Mutating a nanobody against a Bartonella type IV secretion system protein

The target was a type IV secretion system protein from an unclassified Bartonella: MRNWLIGARTVYVDMRAEQDLINQTYSMTLPQSPAYRMLVEYHQQNDPYSRSANETVEVQVNAVIAISDDTWQIEWTETTRARTGAVNETKLWQATATVILATPKTEQQMMSNPIGLFVKQFAWTPRL

The starting nanobody, numbered sequentially along its chain, was: QVQLQESGGGLVQAGGSLRLSCAASGRTSGIQAMGWFRQAPGKEREFVAAILWFTGTTNYADSVKGRFTISRDNAKNTVYLQMNSLKPEDTAVYYCAAEGRESARTGRYYWGQGTQVTVSS

Predicted complex (target, then binder):
């Protein structure tokens, strides 16, 4: 869960490092699921490669809490910095995610998600 | 850092049983999942079983389902693999892995050194 979130929300200056984070998050997201569709839509609307021209986003995960057998709550802090390094914003976030444990089927899934933890549904929101 | 140490491997006759252990030490508070993998000579490493640390939810490869059981002992930071009805095809080095607190950038998992399981006919 922690690694899935960091890959989804981090904005890095290095384009290859950013692509690796994005690829890791999608390898932990269940194909053809609501979570997969929401991530694709989020990244289309909030393209990290366009954002990295003006800012970086650092993610610090504060808590990962199992609410039930298949539902997790995640809390994290995002620090948005200008390219100069100045902090523009620090914001608290939370998410609820539903997961399934499944056998990794592809070499990419084995390398990036050998345990086979997949997100099938999620919702995230800023905290006050 | 998390260190993983496997034990319990050995030589057993077909139809026999073994129990593997994987003890985690170091900064174990960040462990969210653990699993077992195996690699036979000349083959790629394959998934065997995994367990979620907090919920205890399990998953098994089809080839071991019904024969192998993964379990955990939270107090000992240890995961187990009970291996029953062993077949010569189960012969491999068995590895334990854990998902740790590493940065998502590296995608890094913690791995043990492996323990040999040999099943003779």
């Amino acid at each position: 869960m922690r690694n899935w979130l960091i890959g989804a929300r981090t904005v890095y200056v290095d384009m290859r490092a950013e692509q690796d984070l994005i690829n890791q998050t999608y390898s932990m997201t269940l194909p053809q699921s609501p979570a997969y569709r929401m991530l694709v839509e989020y990244h289309q609307q909030n393209d990290p490669y366009s954002r990295s021209a003006n800012e970086t986003v650092e993610v610090q995960v504060n808590a990962v809490i199992a609410i039930s057998d298949d539902t997790w709550q995640i809390e994290w802090t995002e620090t948005t910095r200008a390219r100069t390094g100045a902090v523009n914003e620090t914001k608290l976030w939370q998410a609820t995610a539903t997961v399934i444990l499944a056998t990794p089927k592809t070499e990419q899934q084995m390398m990036s998600n050998p345990i086979g933890l997949f997100v099938k549904q999620f919702a995230w929101t800023p905290r006050l | 850092q998390v260190q993983l140490q496997e034990s319990g491997g050995g030589l057993v006759q077909a139809g026999g049983s073994l129990r593997l252990s994987c003890a985690a030490s170091g900064r174990t508070s960040g462990i969210q999942a653990m699993g077992w993998f195996r690699q036979a000579p000349g083959k790629e490493r394959e998934f065997v079983a995994a367990i979620l640390w907090f919920t205890g939810t399990t998953n098994y490869a089809d080839s071991v389902k019904g024969r192998f059981t993964i379990s955990r002992d939270n107090a000992k930071n240890t995961v187990y693999l009970q291996m029953n009805s062993l077949k010569p095809e189960d012969t491999a080095v068995y590895y334990c892995a854990a998902e740790g607190r590493e940065s998502a950038r590296t995608g890094r998992y913690y791995w043990g050194q492996g323990t040999q399981v040999t099943v003779s006919s």

All structures and binding effects described here were computed, not measured.

The first step was S103P+A104G+R105G, in the binder's CDR3 loop. S103 had grazed target N3, A104 had rested against it, and R105 had lacked a steady partner. The predicted interface was likely worse than that of the parent sequence, which was kept. The backbone of G104 hydrogen-bonded to target R2 and G105 brushed it, while P103 made no lasting contact. Lost packing and the flexibility of two glycines may have outweighed the new bond.

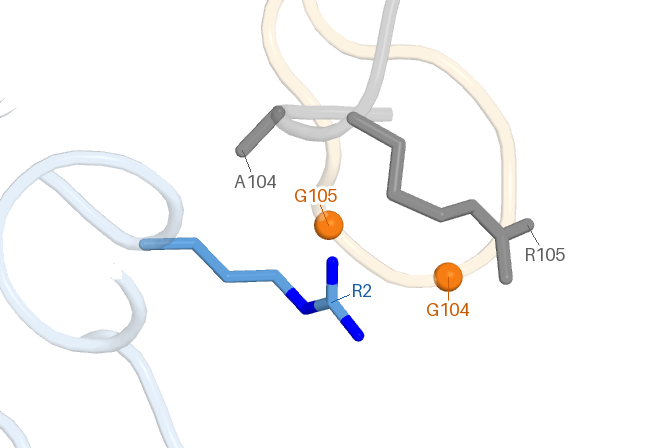
A104G+R105G near target R2, with the old binder laid onto the new pose, old side chains gray, new ones orange and target residues blue. Here and below, any dashes link polar atoms that lie close in one sampled model; some don't hold up in repeat predictions, and the text doesn't count them.

The next step made E99L in CDR3, where the glutamate had lightly touched target M1 and L117. The modelled hold on the target became tighter, and the mutation entered the parent sequence. The leucine only skimmed target I115 and L117, so the benefit may have come from removing a charge beside nonpolar side chains more than from added packing.

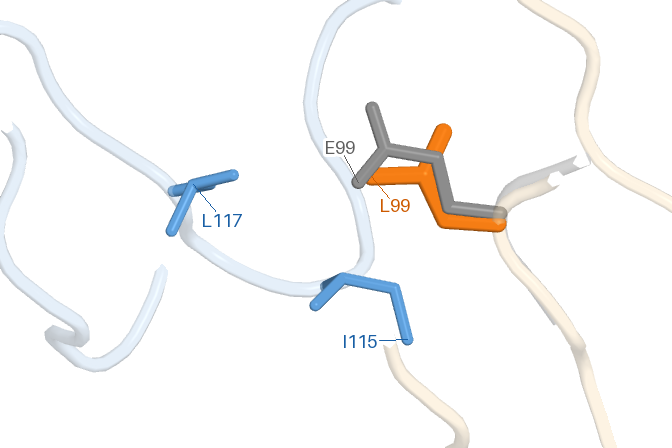
E99L beside target I115 and L117, with the old binder laid onto the new pose.

Then came F54E+R101L. In the new parent sequence, F54 of CDR2 had just reached target D69, and R101 of CDR3 had no stable contact. The pair seemed to diminish predicted affinity and was dropped. E54 brushed target W72 and the new leucine lay against target R2. Contacts also appeared elsewhere, so the contacts did not explain the loss.

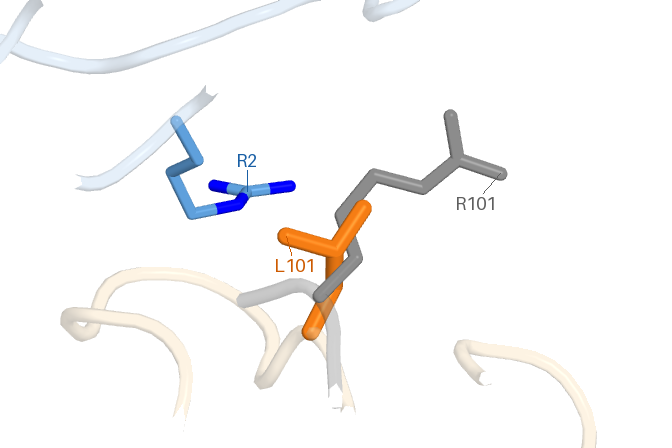
R101L beside target R2, with the old binder laid onto the new pose.

R101L was next tried alone, replacing the same unengaged arginine. The computed interface was likely poorer than the parent sequence's, and the mutation was set aside. The leucine again settled against target R2, a contact that apparently did not repay the cost of the substitution in this setting.

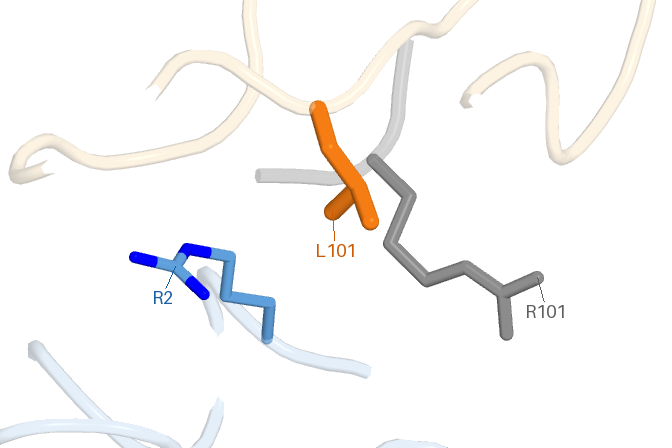
The single mutation R101L near target R2, with the old binder overlaid on the new pose.

Q32E+R101L+S103Y followed. Q32, in CDR1, had leaned on target W72, R101 had no regular partner, and S103 had grazed target V64. The predicted hold was tighter, and all three mutations were carried forward. The binder shifted, and E32 hydrogen-bonded to the backbone of target M1, R2 and N3 and to the N3 side chain. Y103 lay against target N3, Q24 and M28 and bonded to S27 and the backbone of S112, while binder L101 met target R2. A carboxylate suits the exposed backbone amides at the start of a helix, and tyrosine offers both a broad ring and a hydroxyl. These were plausible sources of the gain, although neither mutation was tested alone.

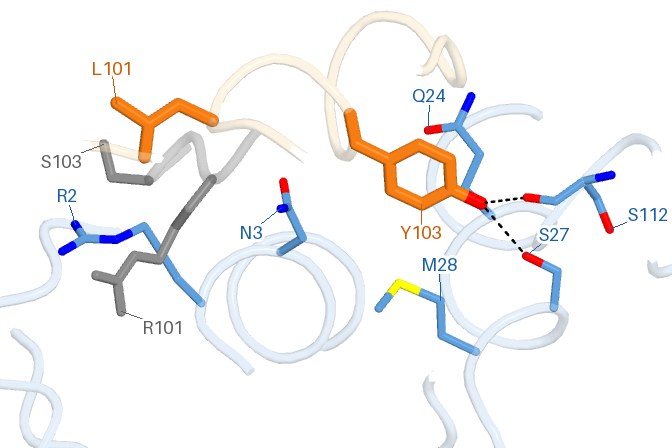
S103Y and R101L among target R2, N3, Q24, S27, M28 and S112, with the old binder laid onto the new pose.

The next step was N59D+A97M. N59, in CDR2, had rested on target L101 and hydrogen-bonded to T103, while A97, at the base of CDR3, had skimmed target I115. The mutations seemed to reduce predicted affinity sharply and were discarded. No reliable pose emerged. A charge beside the target's leucine or crowding by methionine could have been responsible.

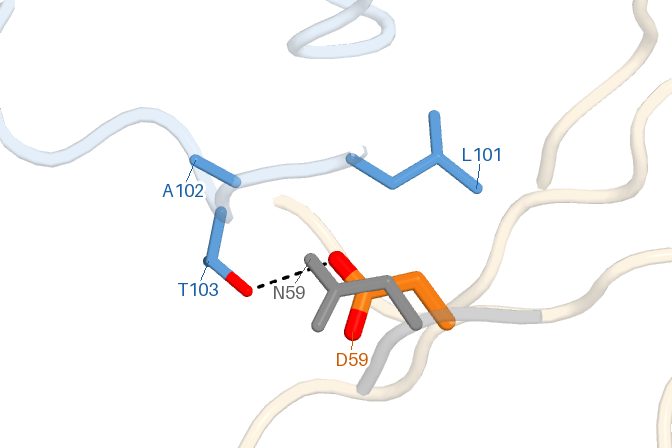
N59D with target L101, A102 and T103.

L52P+N59L changed two CDR2 residues. L52 had lain against target L101 and L117, and N59 had contacted target L101 and T103. The predicted interface was likely far worse, so the parent sequence stood. P52 reached only target L101, and L59 covered target L101, A102 and T103 without the hydrogen bond. Losing that bond, or constraining the backbone with proline, may have cost more than the extra packing returned.

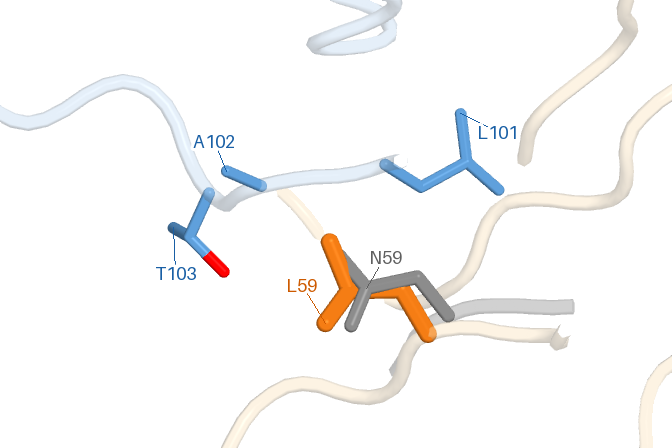
N59L with target L101, A102 and T103.

L99G removed a binder side chain that had made only glancing contacts with target N3, M28, I115 and L117. The modelled hold became far looser, and leucine was retained. The variant could not be placed with confidence. Despite its light contacts, the leucine probably filled space or supported the shape of CDR3 in a way that flexible glycine could not.

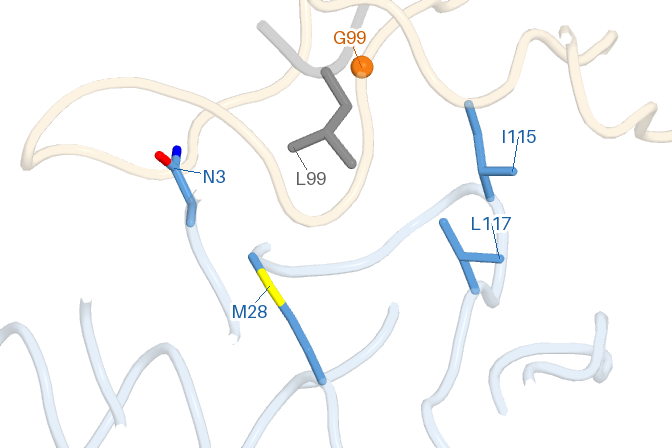
L99G with target N3, M28, I115 and L117.

L52R replaced the CDR2 leucine that sat against target L101 and L117. It seemed to diminish computed affinity greatly and was not kept. The arginine still met target L101 and bonded to the backbone of D69, but the pose moved and binder E32 lost its bonds to the backbone of target M1 and R2. A long, charged side chain probably fitted this nonpolar patch poorly, with consequences for a neighboring loop.

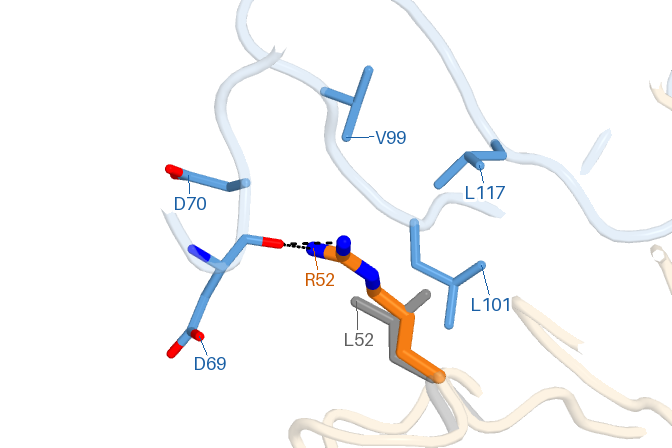
L52R among target D69, D70, V99, L101 and L117, with the old binder laid onto the new pose.

In E32F+G107F+Y109H, the outgoing glutamate had bonded to the target's first three residues, and G107 had brushed target Q24. Y109, also in CDR3, had bonded to target N113 and covered N113, P114 and I115. The computed interface was likely much worse than that of the parent sequence, which remained in place. No dependable pose was found. Phenylalanine cannot reproduce a carboxylate's hydrogen bonds, but any of the three mutations could have contributed.

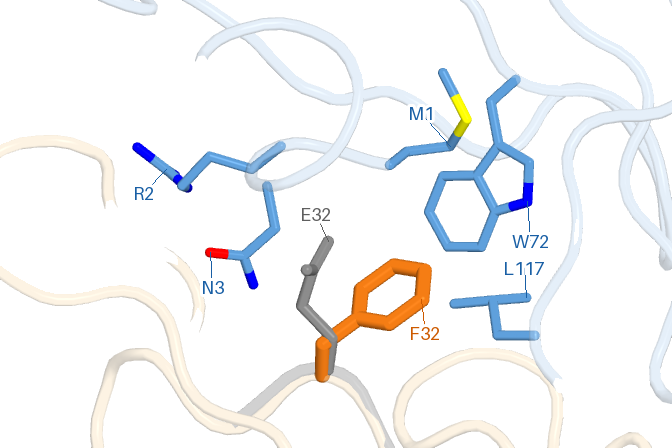
E32F near target M1, R2, N3, W72 and L117, with the variant laid onto the earlier design's pose.

F54E+L101Q came next. Binder F54 had by now been resting on target W72, and binder L101 on target R2. The predicted hold grew tighter, and both mutations joined the parent sequence. E54 kept the contact with target W72, while Q101 only grazed target R2 and N3. The contacts offered no clear explanation, though polar side chains may have suited partly exposed sites. Neither mutation could be credited alone, and F54E had earlier been part of an unfavorable pair.

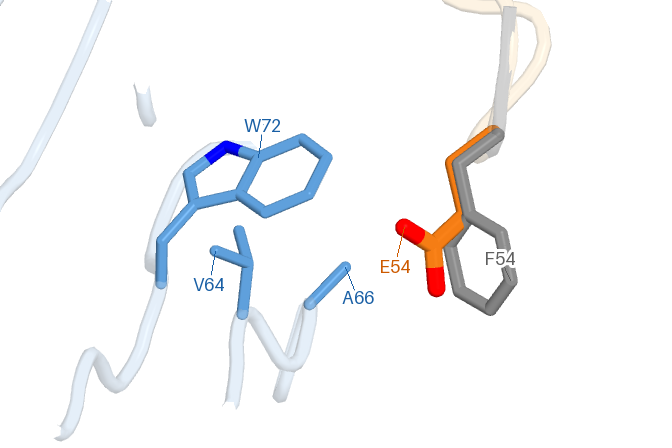
F54E with target V64, A66 and W72.

E32D shortened the CDR1 side chain that had lain against target M1 and R2, bonding to their backbone and to N3. It seemed to lower predicted affinity, and glutamate stayed. Aspartate preserved only the bond to the backbone of target M1. Because the charge was unchanged, the loss suggested that reach mattered here, down to a single methylene group.

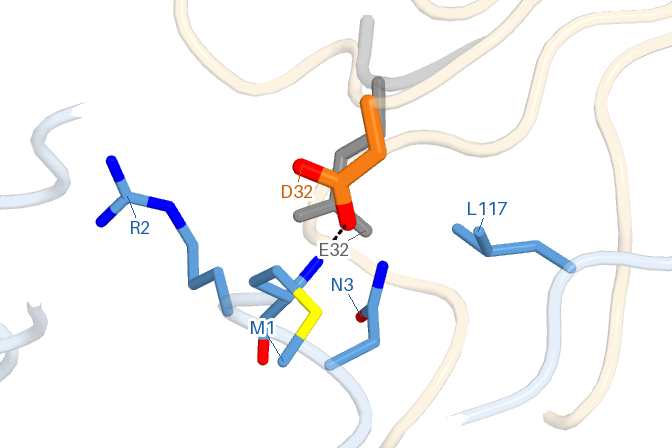
E32D with target M1, R2, N3 and L117.

Y109T exchanged the CDR3 tyrosine that had spanned target N113, P114 and I115 and hydrogen-bonded to N113. The modelled interface was likely worse, and the parent sequence was unchanged. Threonine reached only target P114, and binder A33 and Y103 lost contacts with target I115 and N3, respectively. The large ring apparently both covered this target loop and helped seat other binder residues.

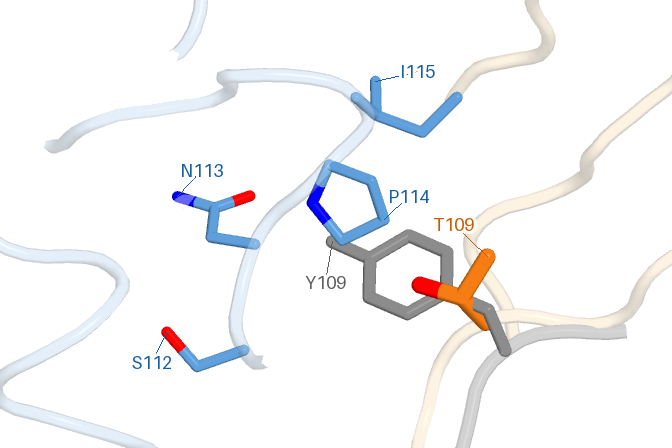
Y109T with target S112, N113, P114 and I115.

The following step was E54D+N59V+L99N. E54 had rested on target W72, N59 had engaged target L101 and T103, and L99 had skimmed target N3, M28, I115 and L117. The expected hold was much looser, and none was adopted. D54 scarcely reached target W72, V59 kept target L101 but lacked the T103 bond, and N99 brushed only target N3 and I115. Binder E32 and Y103 also lost hydrogen bonds, so several small losses may have added up.

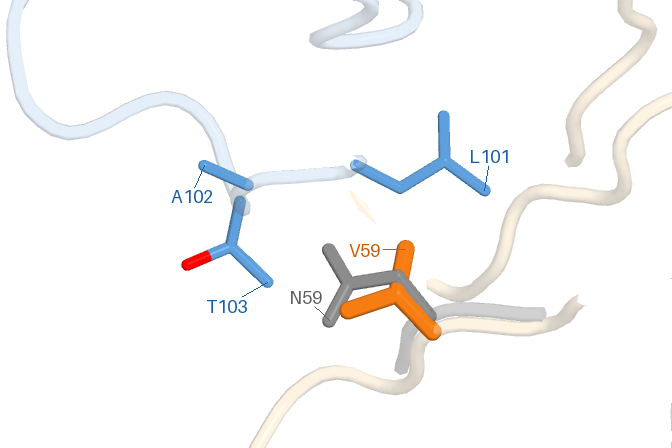
N59V with target L101, A102 and T103.

E54R reversed the charge of the CDR2 residue lying against target W72. It seemed to weaken predicted affinity severely and was rejected. Arginine still lay on that tryptophan, but binder T57 lost its bond to the backbone of target D69, and binder E32 and Y103 lost contacts with target N3. Its length or positive charge may have unsettled the wider interface.

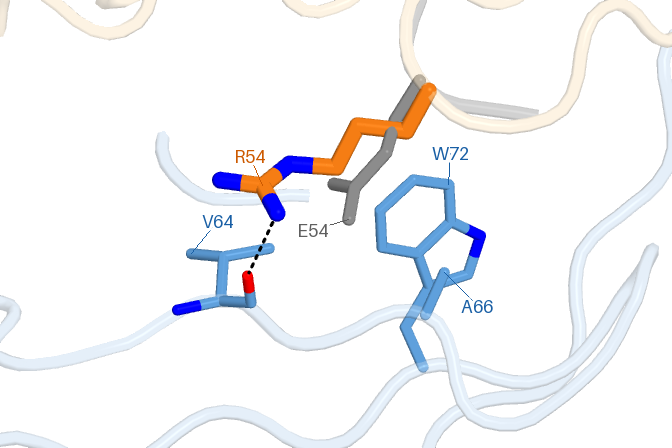
E54R with target V64, A66 and W72.

L99I+Y103R+Y109R altered three CDR3 residues. L99 had made its light contacts, Y103 had engaged target N3, Q24, S27, M28 and S112, and Y109 had covered target N113 through I115. The predicted interface was likely far poorer than that of the parent sequence, which was retained. There was no trustworthy pose to inspect. Replacing two well-seated rings with flexible cations was a plausible cause, although the isoleucine's share was unknown.

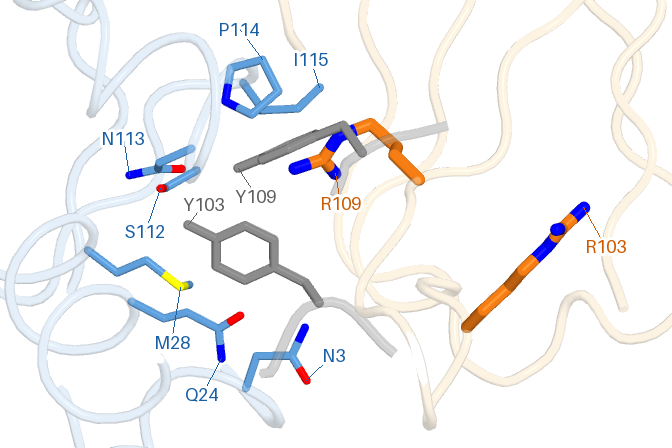
Y103R and Y109R with target N3, Q24, M28, S112, N113, P114 and I115.

R105K replaced a CDR3 arginine that had lightly touched target Y12 and Q24. The modelled hold was neither appreciably tighter nor looser, and the parent sequence kept arginine. Lysine made the same faint contacts, as might be expected for a conservative exchange at the edge of an interface.

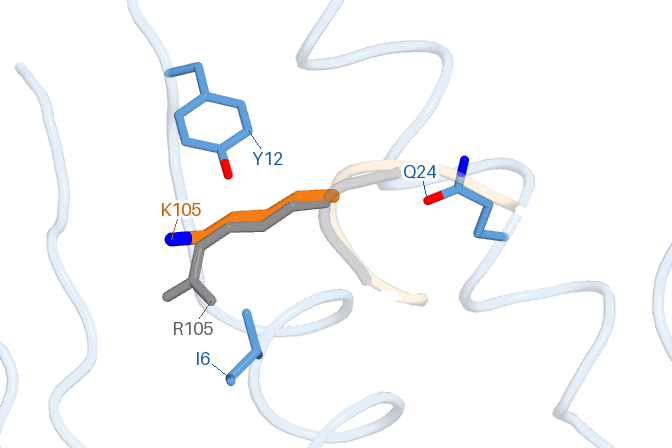
R105K with target I6, Y12 and Q24.

The best design overall carried Q32E+F54E+E99L+R101Q+S103Y. It had a confidently modelled interface and was predicted to bind far better than the starting nanobody.

Its sequence was: QVQLQESGGGLVQAGGSLRLSCAASGRTSGIEAMGWFRQAPGKEREFVAAILWETGTTNYADSVKGRFTISRDNAKNTVYLQMNSLKPEDTAVYYCAALGQEYARTGRYYWGQGTQVTVSS

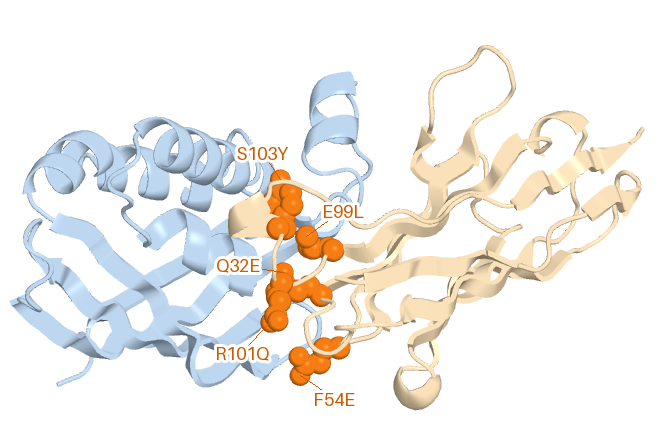
The whole final complex, with the target pale blue, the binder pale orange and the side chains that differ from the start as orange spheres.

Taken together, the predictions favored a binder that combined hydrogen bonds to the target's first residues with cover for its nonpolar surface. At binder position 32 they favored glutamate, long enough to reach target M1, R2 and N3. Tyrosine suited binder position 103, where it bridged target N3, Q24, S27, M28 and S112, and binder position 109, where it covered target N113 through I115. Leucine was preferred at binder positions 52 and 99, near target L101, I115 and L117. Binder N59 supplied a bond to target T103, although it was only ever replaced alongside other mutations. Framework residues F37, F47 and W111 of the binder added aromatic packing but were never varied.

Binder E54 and Q101 were favored as a pair, and position 105 accepted either arginine or lysine. The predictions argued against arginine at binder position 52 or 54, glycine or glutamate at 99, and shortening to aspartate at 32 or threonine at 109. They also gave little reason to pursue a new contact for its own sake, since several variants gained one and were still expected to bind less well.